# Designing a minibinder against a bacterial GFA family protein

An aspartate lying among cysteines and aromatic rings is the most distinctive residue at this site on the target, a bacterial GFA family protein. The binder is a helical protein of 86 residues. Every structure and every effect on binding described here is computed rather than measured.

Target sequence: MGMEDVREGGCLCGAIAYRIAGPLVDAGYCHCRLCQRAAGSPAVAWLTVANGDFGYTRGTPALYYSSADYQREFCASCGSPLAFRRRGDARTVDVTIATLADPAAVVPEYHIWRASRLHWFEVDDALPRYDDGGPDRAND

Starting binder: NDIDELAALLRQLSPEDRRRLARTFAYIIRRILQGPPPPTSDDGDPDHPHDYNLDSPKWLLRMFIRIARRMLRASRARRAREEREQ

Backbone model:
Amino acid sequence: MGMEDVREGGCLCGAIAYRIAGPLVDAGYCHCRLCQRAAGSPAVAWLTVANGDFGYTRGTPALYYSSADYQREFCASCGSPLAFRRRGDARTVDVTIATLADPAAVVPEYHIWRASRLHWFEVDDALPRYDDGGPDRAND
Amino acid sequence: NDIDELAALLRQLSPEDRRRLARTFAYIIRRILQGPPPPTSDDGDPDHPHDYNLDSPKWLLRMFIRIARRMLRASRARRAREEREQ
Repeated sequence: MGMEDVREGGCLCGAIAYRIAGPLVDAGYCHCRLCQRAAGSPAVAWLTVANGDFGYTRGTPALYYSSADYQREFCASCGSPLAFRRRGDARTVDVTIATLADPAAVVPEYHIWRASRLHWFEVDDALPRYDDGGPDRAND
Repeated sequence: NDIDELAALLRQLSPEDRRRLARTFAYIIRRILQGPPPPTSDDGDPDHPHDYNLDSPKWLLRMFIRIARRMLRASRARRAREEREQ
């Protein structure tokens, strides 16, 4: 229905590949300390899709349980961080934009967890900036 | 406010894009609902964002707005390319 929303990507070394077949739910920058440490980067650009629209097509990622209910998925051979989702029962999955085959095609739309930003790193854009997880994922 | 923003976005979208917005939003909601509901949590985990709260009218409206913005951005990019090629 409408435009084809197929995207592919993978890790640096090629051992793991994935495919996304569905529209974007979300895309944004995360500045939290866990993302910084997991990626070795001042921030990580993520996209979000429905969990059933994402699948690995080659290889199996290693898992790290960054909290009681969530896992980070990465290539054990090269270290590329790939995905973040609730373990066992996710509705959505967050995927690193930079590991897409065409990362320029997905544009982040906000910044979250700016309370943890590194002061020497500033992205020059006019996007909404939130010091916490933002209004879309907070409990009401 | 978010309702005013959505109204402004809708006025700028073509009728075709408004129909696509509705279909895309419905698709996303349907696909997300195929998974289990998120847990109730107040652990204050500073980790990367948790699952979306489908029971929140604010969240639903903001997701609709985000999809509308993406469609408008794409429409403007297509028009700009077509003008350069003329």

That aspartate, Asp94, forms a pocket with the target's Cys30, Cys35, Trp46 and Phe84, initially occupied by His48 of binder helix 3. Binder helix 2 lies against target Pro23 and Asp53, while helix 4 offers arginines to target Asp26 and Glu109. Each design is built from and compared with the parent, the best design so far.

Design 1. Change: P46W+L54E. Verdict: predicted neutral for binding. In helix 3, binder Pro46 only grazes target Trp113, whereas tryptophan rests against target Leu34, Ser66 and Ser67. Binder Glu54 adds a salt bridge to target Arg91. However, binder His48 loses several pocket contacts, which may cancel these gains. The parent stays.

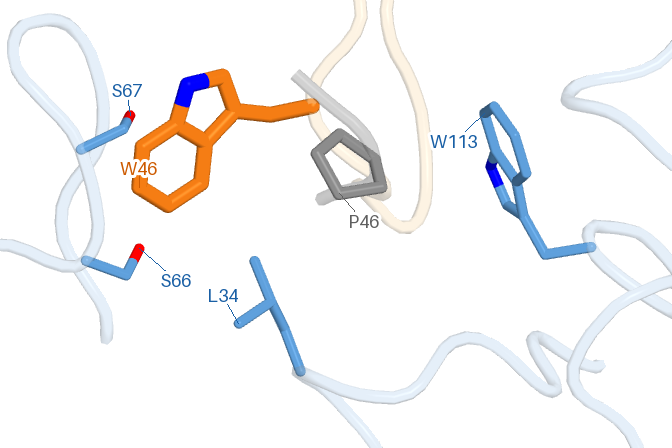
P46W with target Leu34, Ser66, Ser67 and Trp113, showing the old side chain in gray, the new in orange and target residues in blue. Dashes in these pictures mark polar contacts in a single prediction; the text counts only contacts that most of the models share.

Design 2. P49I+H50T is probably a neutral change, by prediction. Binder Pro49 sits against target Ile112 and Arg137, and binder His50 hydrogen-bonds to target Tyr70. Their replacements make only glancing contacts, so the original interactions seem dispensable in this parent. Neither substitution is kept.

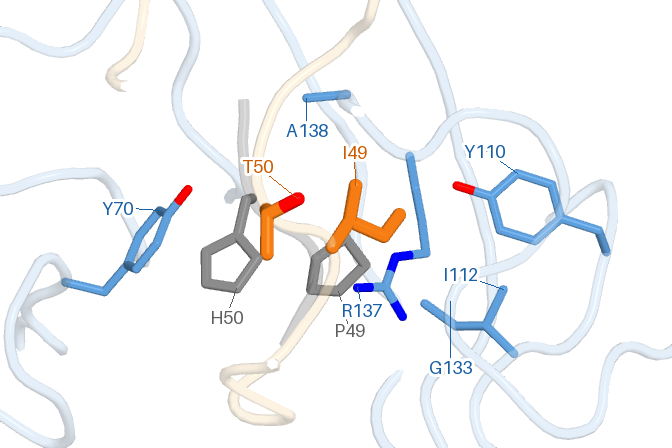
P49I+H50T with target residues including Tyr70, Ile112 and Arg137.

Design 3. Introducing P46K+K58R is predicted to leave binding intact. Binder position 46 skims target Trp113 with either side chain, and position 58 in helix 4 trades a faint contact with target Asp140 for one with Pro135. Neither new side chain finds a firm partner, and the parent stays.

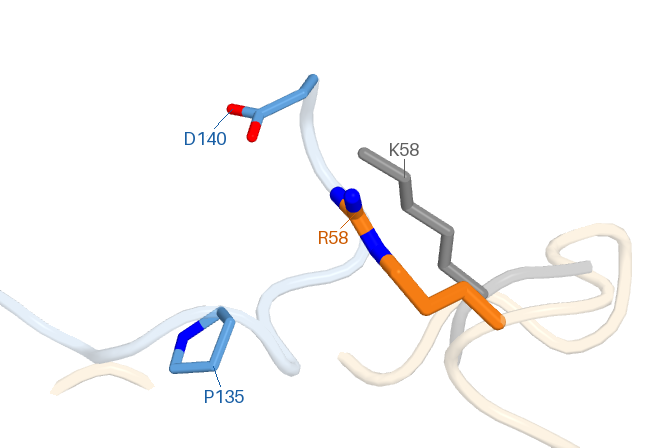
K58R with target Pro135 and Asp140.

Design 4. Change: P49V+H50Y+S56Y. Verdict: neutral for modelled binding. Binder Val49 meets target Phe84 instead of Ile112 and Arg137, and position 50 moves its hydrogen bond from target Tyr70 to Asp136. Binder Tyr56 gives up serine's bond to target Asp140. The exchanges appear to balance, and none is kept.

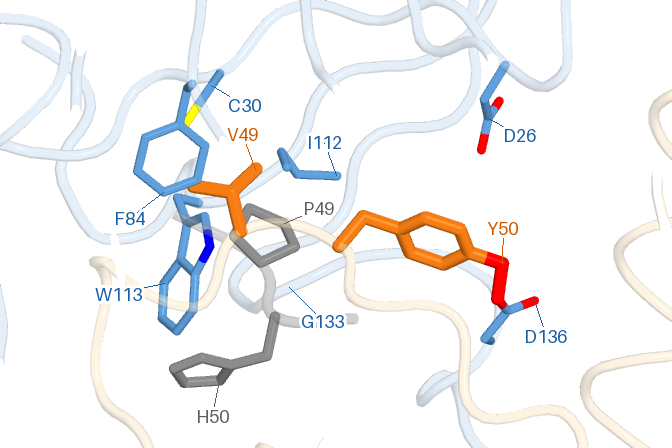
P49V+H50Y near target Phe84, Ile112 and Asp136, with the old binder overlaid on the new pose.

Design 5. R31M+Y52N+N53T is probably a better binder, as modelled, and becomes the parent. In helix 2, binder Arg31 pairs with target Asp53, whereas methionine settles against target Ala50, Arg91 and Thr92. Binder Asn52 surrenders tyrosine's hydrogen bonds to target Asp26 and Arg137, position 53 remains peripheral, and the binder shifts. A flexible nonpolar chain plausibly suits the patch around target Ala50, but no substitution can be credited alone.

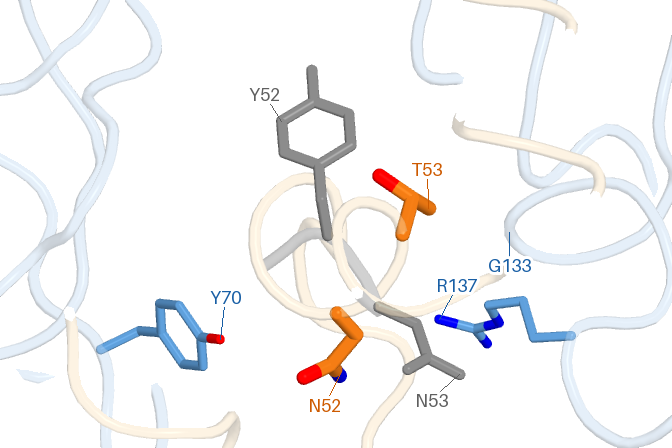
Y52N+N53T near target Tyr70, Gly133 and Arg137, with the old binder overlaid on the new pose.

Design 6. Introducing R20N+I32W+R66N is expected to lower binding sharply. The asparagines remove salt bridges from binder Arg20 to target Glu4 and from binder Arg66 to target Asp26. Binder Trp32 only brushes target Arg91, losing a backbone hydrogen bond. Lost charge pairing is a likely contributor, and the parent stays.

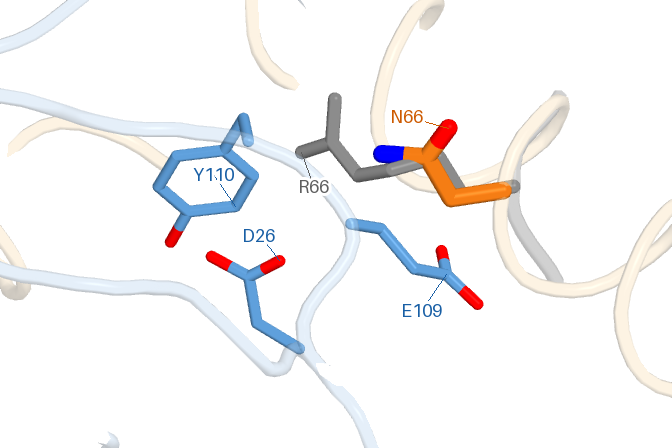
R66N with target Asp26, Glu109 and Tyr110.

Design 7. Change: P46Y+M63H. Verdict: predicted to be strongly destabilizing for binding. In the parent, which stays, binder Pro46 lies against target Trp113 and binder Met63 against target Val25. The variant cannot be placed reliably, so its contacts offer no explanation. Earlier tolerance of large side chains at position 46 casts some suspicion on the more polar histidine at 63.

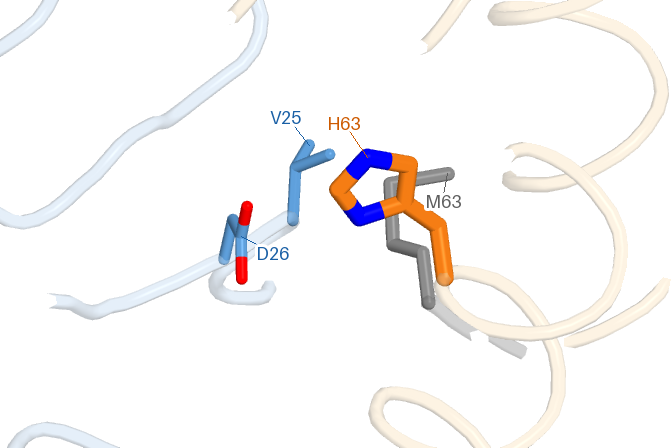
M63H with target Val25 and Asp26.

Design 8. H48R+P49Q is probably a better binder, by prediction, and becomes the parent. Binder His48 fills the pocket and bonds to target Asp94, whereas arginine lies against target Tyr70. Binder Gln49 loosens proline's contacts with target Ile112 and Trp113. Compensation may come from their neighbours: binder Pro46 now meets target Cys32 and Leu34, and binder Asp47 meets target Tyr70.

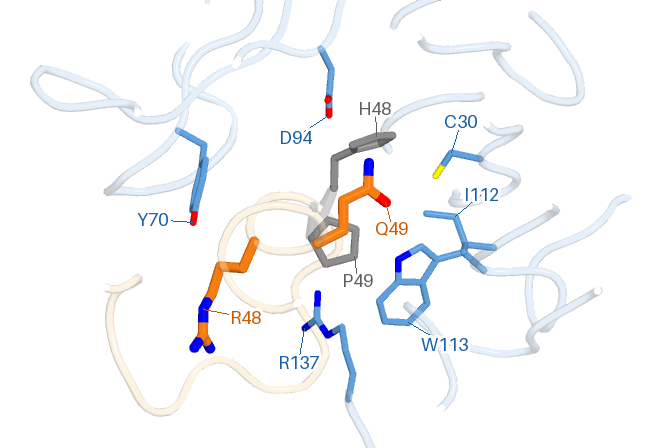
H48R+P49Q near target Tyr70, Asp94, Ile112 and Trp113, with the old binder overlaid on the new pose.

Design 9. Introducing D47H+L54D is predicted to lower binding greatly. Binder Asp47 bonds to target Ser66, Ser67 and Arg72, while histidine instead enters the vacated pocket and bonds to target Asp94. The short Asp54 loses leucine's packing against target Arg91. The binder shifts, pulling its Tyr27 off target Pro23 and Asp53. These losses may outweigh the filled pocket, and the parent stays.

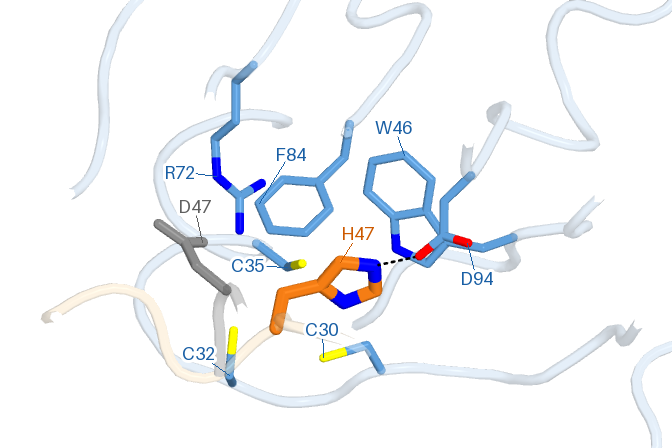
D47H with target residues including Cys30, Cys35, Trp46, Phe84 and Asp94.

Design 10. Change: D47H+T53V. Verdict: stabilizing for predicted binding, giving a new parent. Binder His47 again fills the pocket and bonds to target Asp94. Binder Val53 nestles against target Gly134 and Pro135, on a loop that threonine only skims. As the pose shifts, binder Asp45 takes over the bond to target Ser66. Since design 9 shares D47H, the contrast lies in keeping Leu54, adding Val53, or both.

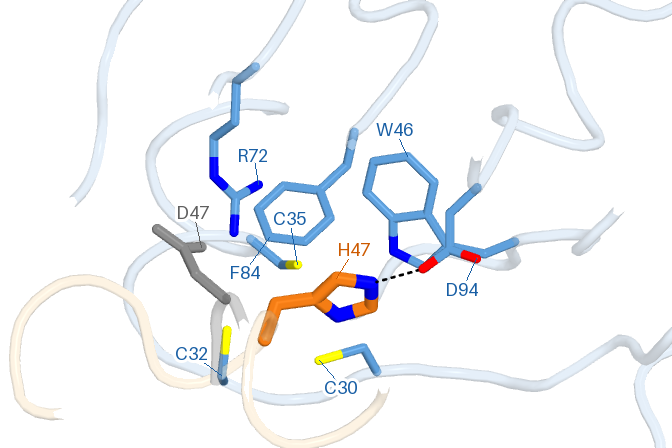
D47H with target residues including Cys30, Cys35, Arg72, Phe84 and Asp94.

Design 11. P37Q+W59Y+R73K is probably a far worse binder, as computed. Binder Trp59 hydrogen-bonds to target Asp26 and lies against Tyr110, Tyr130 and Pro135, a fit the smaller tyrosine does not reproduce. Binder Lys73 loses arginine's salt bridge to target Glu109. In the shifted pose, binder Gln37 reaches target Arg86, Asp89 and Arg91, apparently without making up the difference. The parent stays.

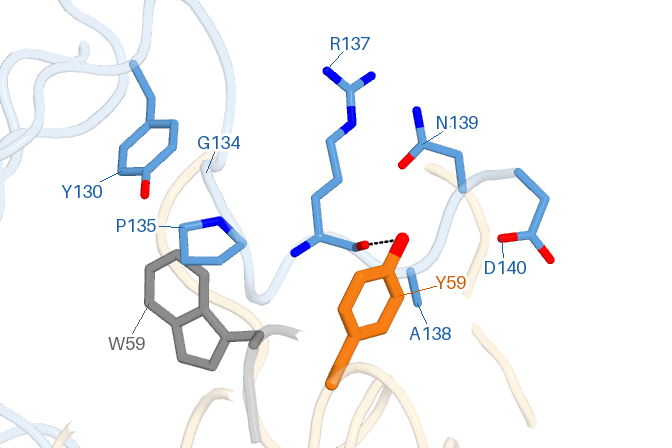
W59Y with target residues including Tyr130, Pro135 and Arg137.

Design 12. Introducing P36G+H47Q+R70M is expected to lower binding severely. It removes binder Pro36 from target Asp89, binder His47 from the pocket, and binder Arg70 from target Leu24 and Glu109. No trustworthy arrangement of the complex emerges, so the damage cannot be apportioned. The parent stays.

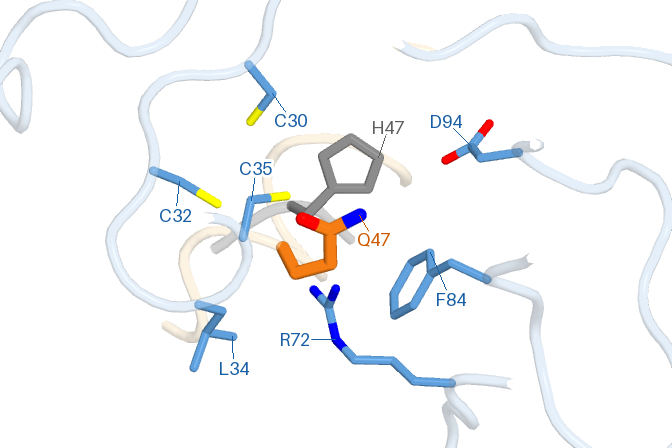
H47Q with target residues including Cys30, Cys35, Phe84 and Asp94.

Design 13. Change: I32Y+R66Y. Verdict: strongly destabilizing for modelled binding. Binder Tyr32 engages target Arg91 and Thr92 more closely than isoleucine does. Binder Tyr66 still lies against target Glu109 and Tyr110 but cannot form the salt bridge to Asp26. Together with design 6, this suggests that charge matters at 66, although both designs also enlarge position 32. The parent stays.

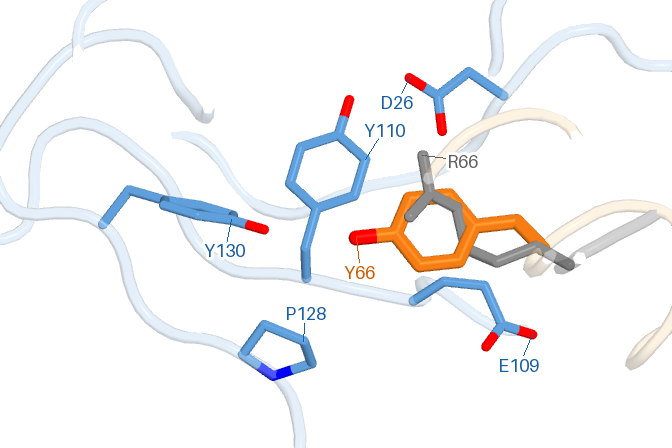
R66Y with target residues including Asp26, Glu109 and Tyr110.

Design 14. P36S+R70D is probably a much worse binder, by prediction. Binder Ser36 replaces proline's packing with hydrogen bonds to target Arg86 and Asp89. Binder Asp70 loses arginine's bond to the target Leu24 backbone and its salt bridge to Glu109. A short, negative side chain seems poorly suited to this acidic neighbourhood. The parent stays.

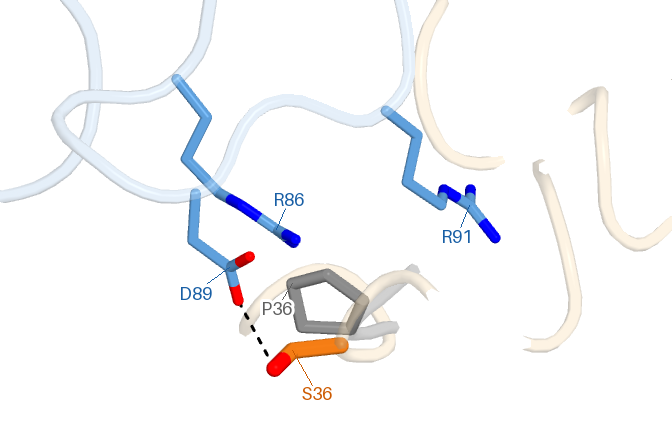
P36S with target Arg86, Asp89 and Arg91.

Design 15. Introducing Y27R+Q49I is predicted to lower binding. Binder Tyr27 covers target Pro23 and Ala50 while hydrogen-bonding to Asp53, whereas arginine offers only a salt bridge to that aspartate. Binder position 49 moves from target Trp113 to Gly133. The charge pair apparently does not repay the lost packing, and the parent stays.

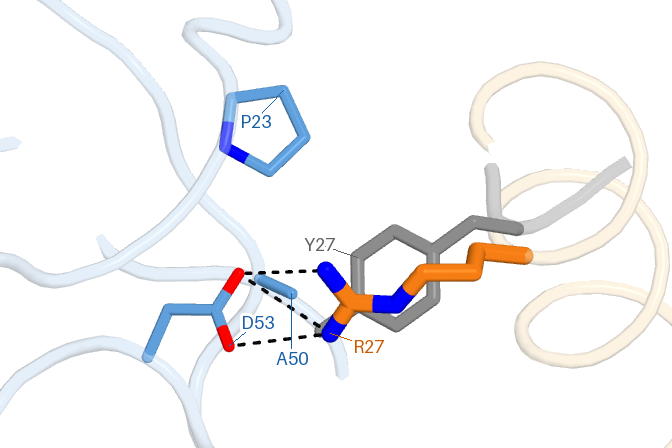
Y27R with target Pro23, Ala50 and Asp53.

Design 16. Change: M31I+Q49N+K58D. Verdict: destabilizing for computed binding. Binder Ile31 keeps target Ala50 and Arg91 but loses Thr92, binder Asn49 no longer reaches target Trp113, and binder Asp58 leaves target Asp140. Each replacement is shorter, so lost reach may contribute, perhaps with charge repulsion at 58. The parent stays.

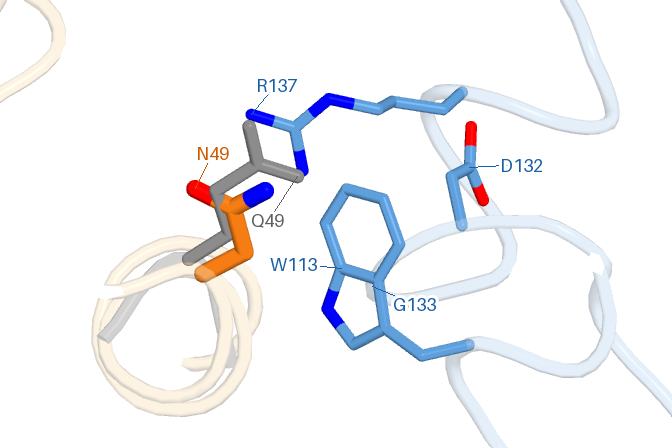
Q49N with target Trp113, Asp132, Gly133 and Arg137.

Design 17. Y27F+P57Y+M71F is probably a far worse binder, as modelled. Binder Phe27 still covers target Pro23 and Ala50 but lacks the hydroxyl that bonds to Asp53. Binder Tyr57 gains contact with target Ala138, while position 71 stays off the interface. The missing hydrogen bond may matter, though the two new rings could also disturb helix 4. The parent stays.

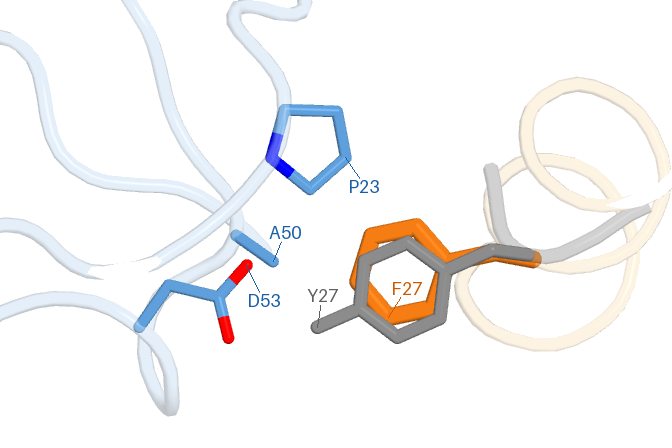
Y27F with target Pro23, Ala50 and Asp53.

Design 18. Introducing R48F+L54A+R73K is expected to lower binding steeply. Binder Phe48 preserves arginine's contacts with target Tyr70 and Phe84, but binder Ala54 and Lys73 lose target Arg91 and Glu109, respectively. As in design 9, shortening Leu54 accompanies a shift that draws binder Tyr27 away from target Pro23 and Asp53. The parent stays.

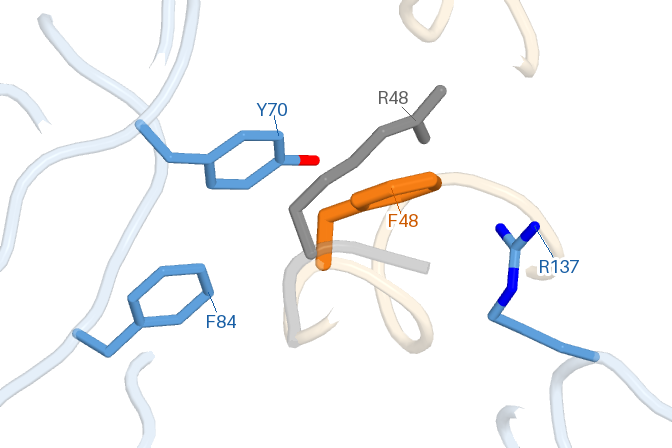
R48F with target Tyr70, Phe84 and Arg137.

Design 19. Change: P37D+L54Q. Verdict: predicted to be strongly destabilizing for binding. Binder Asp37 loses proline's backbone hydrogen bond to target Arg86, and binder Gln54 only grazes target Arg91. The binder shifts and its Tyr27 is displaced again. Leucine lying along the arginine's side chain may therefore help hold the pose, although no design alters it alone. The parent stays.

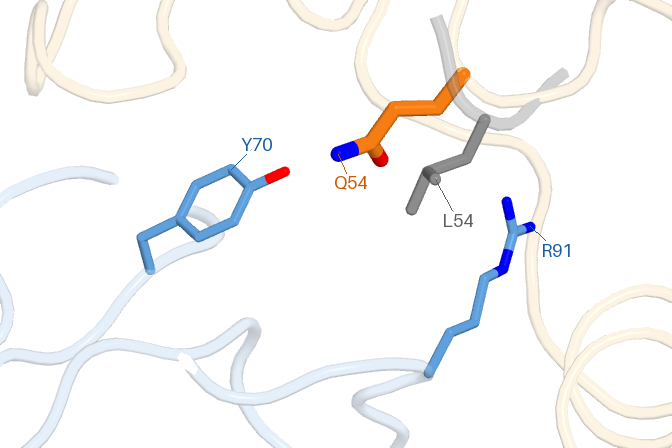
L54Q near target Tyr70 and Arg91, with the old binder overlaid on the new pose.

The best overall is design 10, carrying R31M+D47H+H48R+P49Q+Y52N+N53V relative to the start. It is predicted to bind far better than the starting binder, and its interface is modelled with confidence.

Final binder: NDIDELAALLRQLSPEDRRRLARTFAYIIRMILQGPPPPTSDDGDPHRQHDNVLDSPKWLLRMFIRIARRMLRASRARRAREEREQ

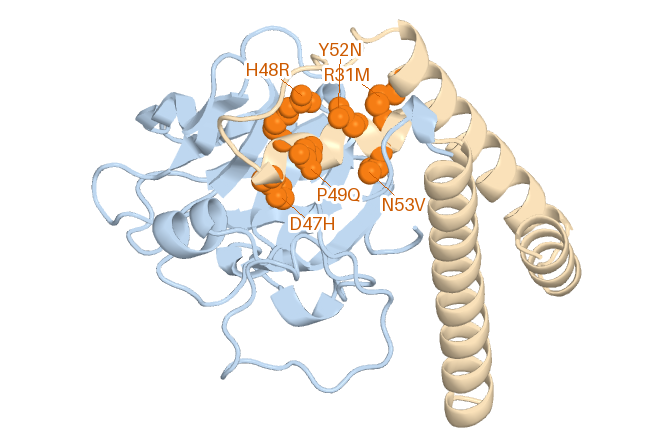
The final complex, with the target in pale blue, the binder in pale orange and side chains that differ from the start as orange spheres.

For this target, the predictions favor a histidine at binder position 47, reaching into the cysteine and aromatic pocket to bond with target Asp94. Filling that pocket is not sufficient by itself. The favored arrangement also has nonpolar support: binder Met31 against target Ala50, Arg91 and Thr92, binder Val53 against target Gly134 and Pro135, binder Leu54 against target Arg91, and binder Met63 against target Val25.

On the flanks, the predictions favor rings that both pack and donate a hydrogen bond, with binder Tyr27 facing target Asp53 and binder Trp59 facing target Asp26. They also favor arginines at binder positions 66, 70 and 73, opposite the acidic Asp26 and Glu109 of the target.

They argue against removing those charges, using lysine at 73, putting small or polar residues at 54 in the later parents, and replacing the loop prolines at 36 and 37. Because every design combines substitutions, these preferences for individual positions remain inferences.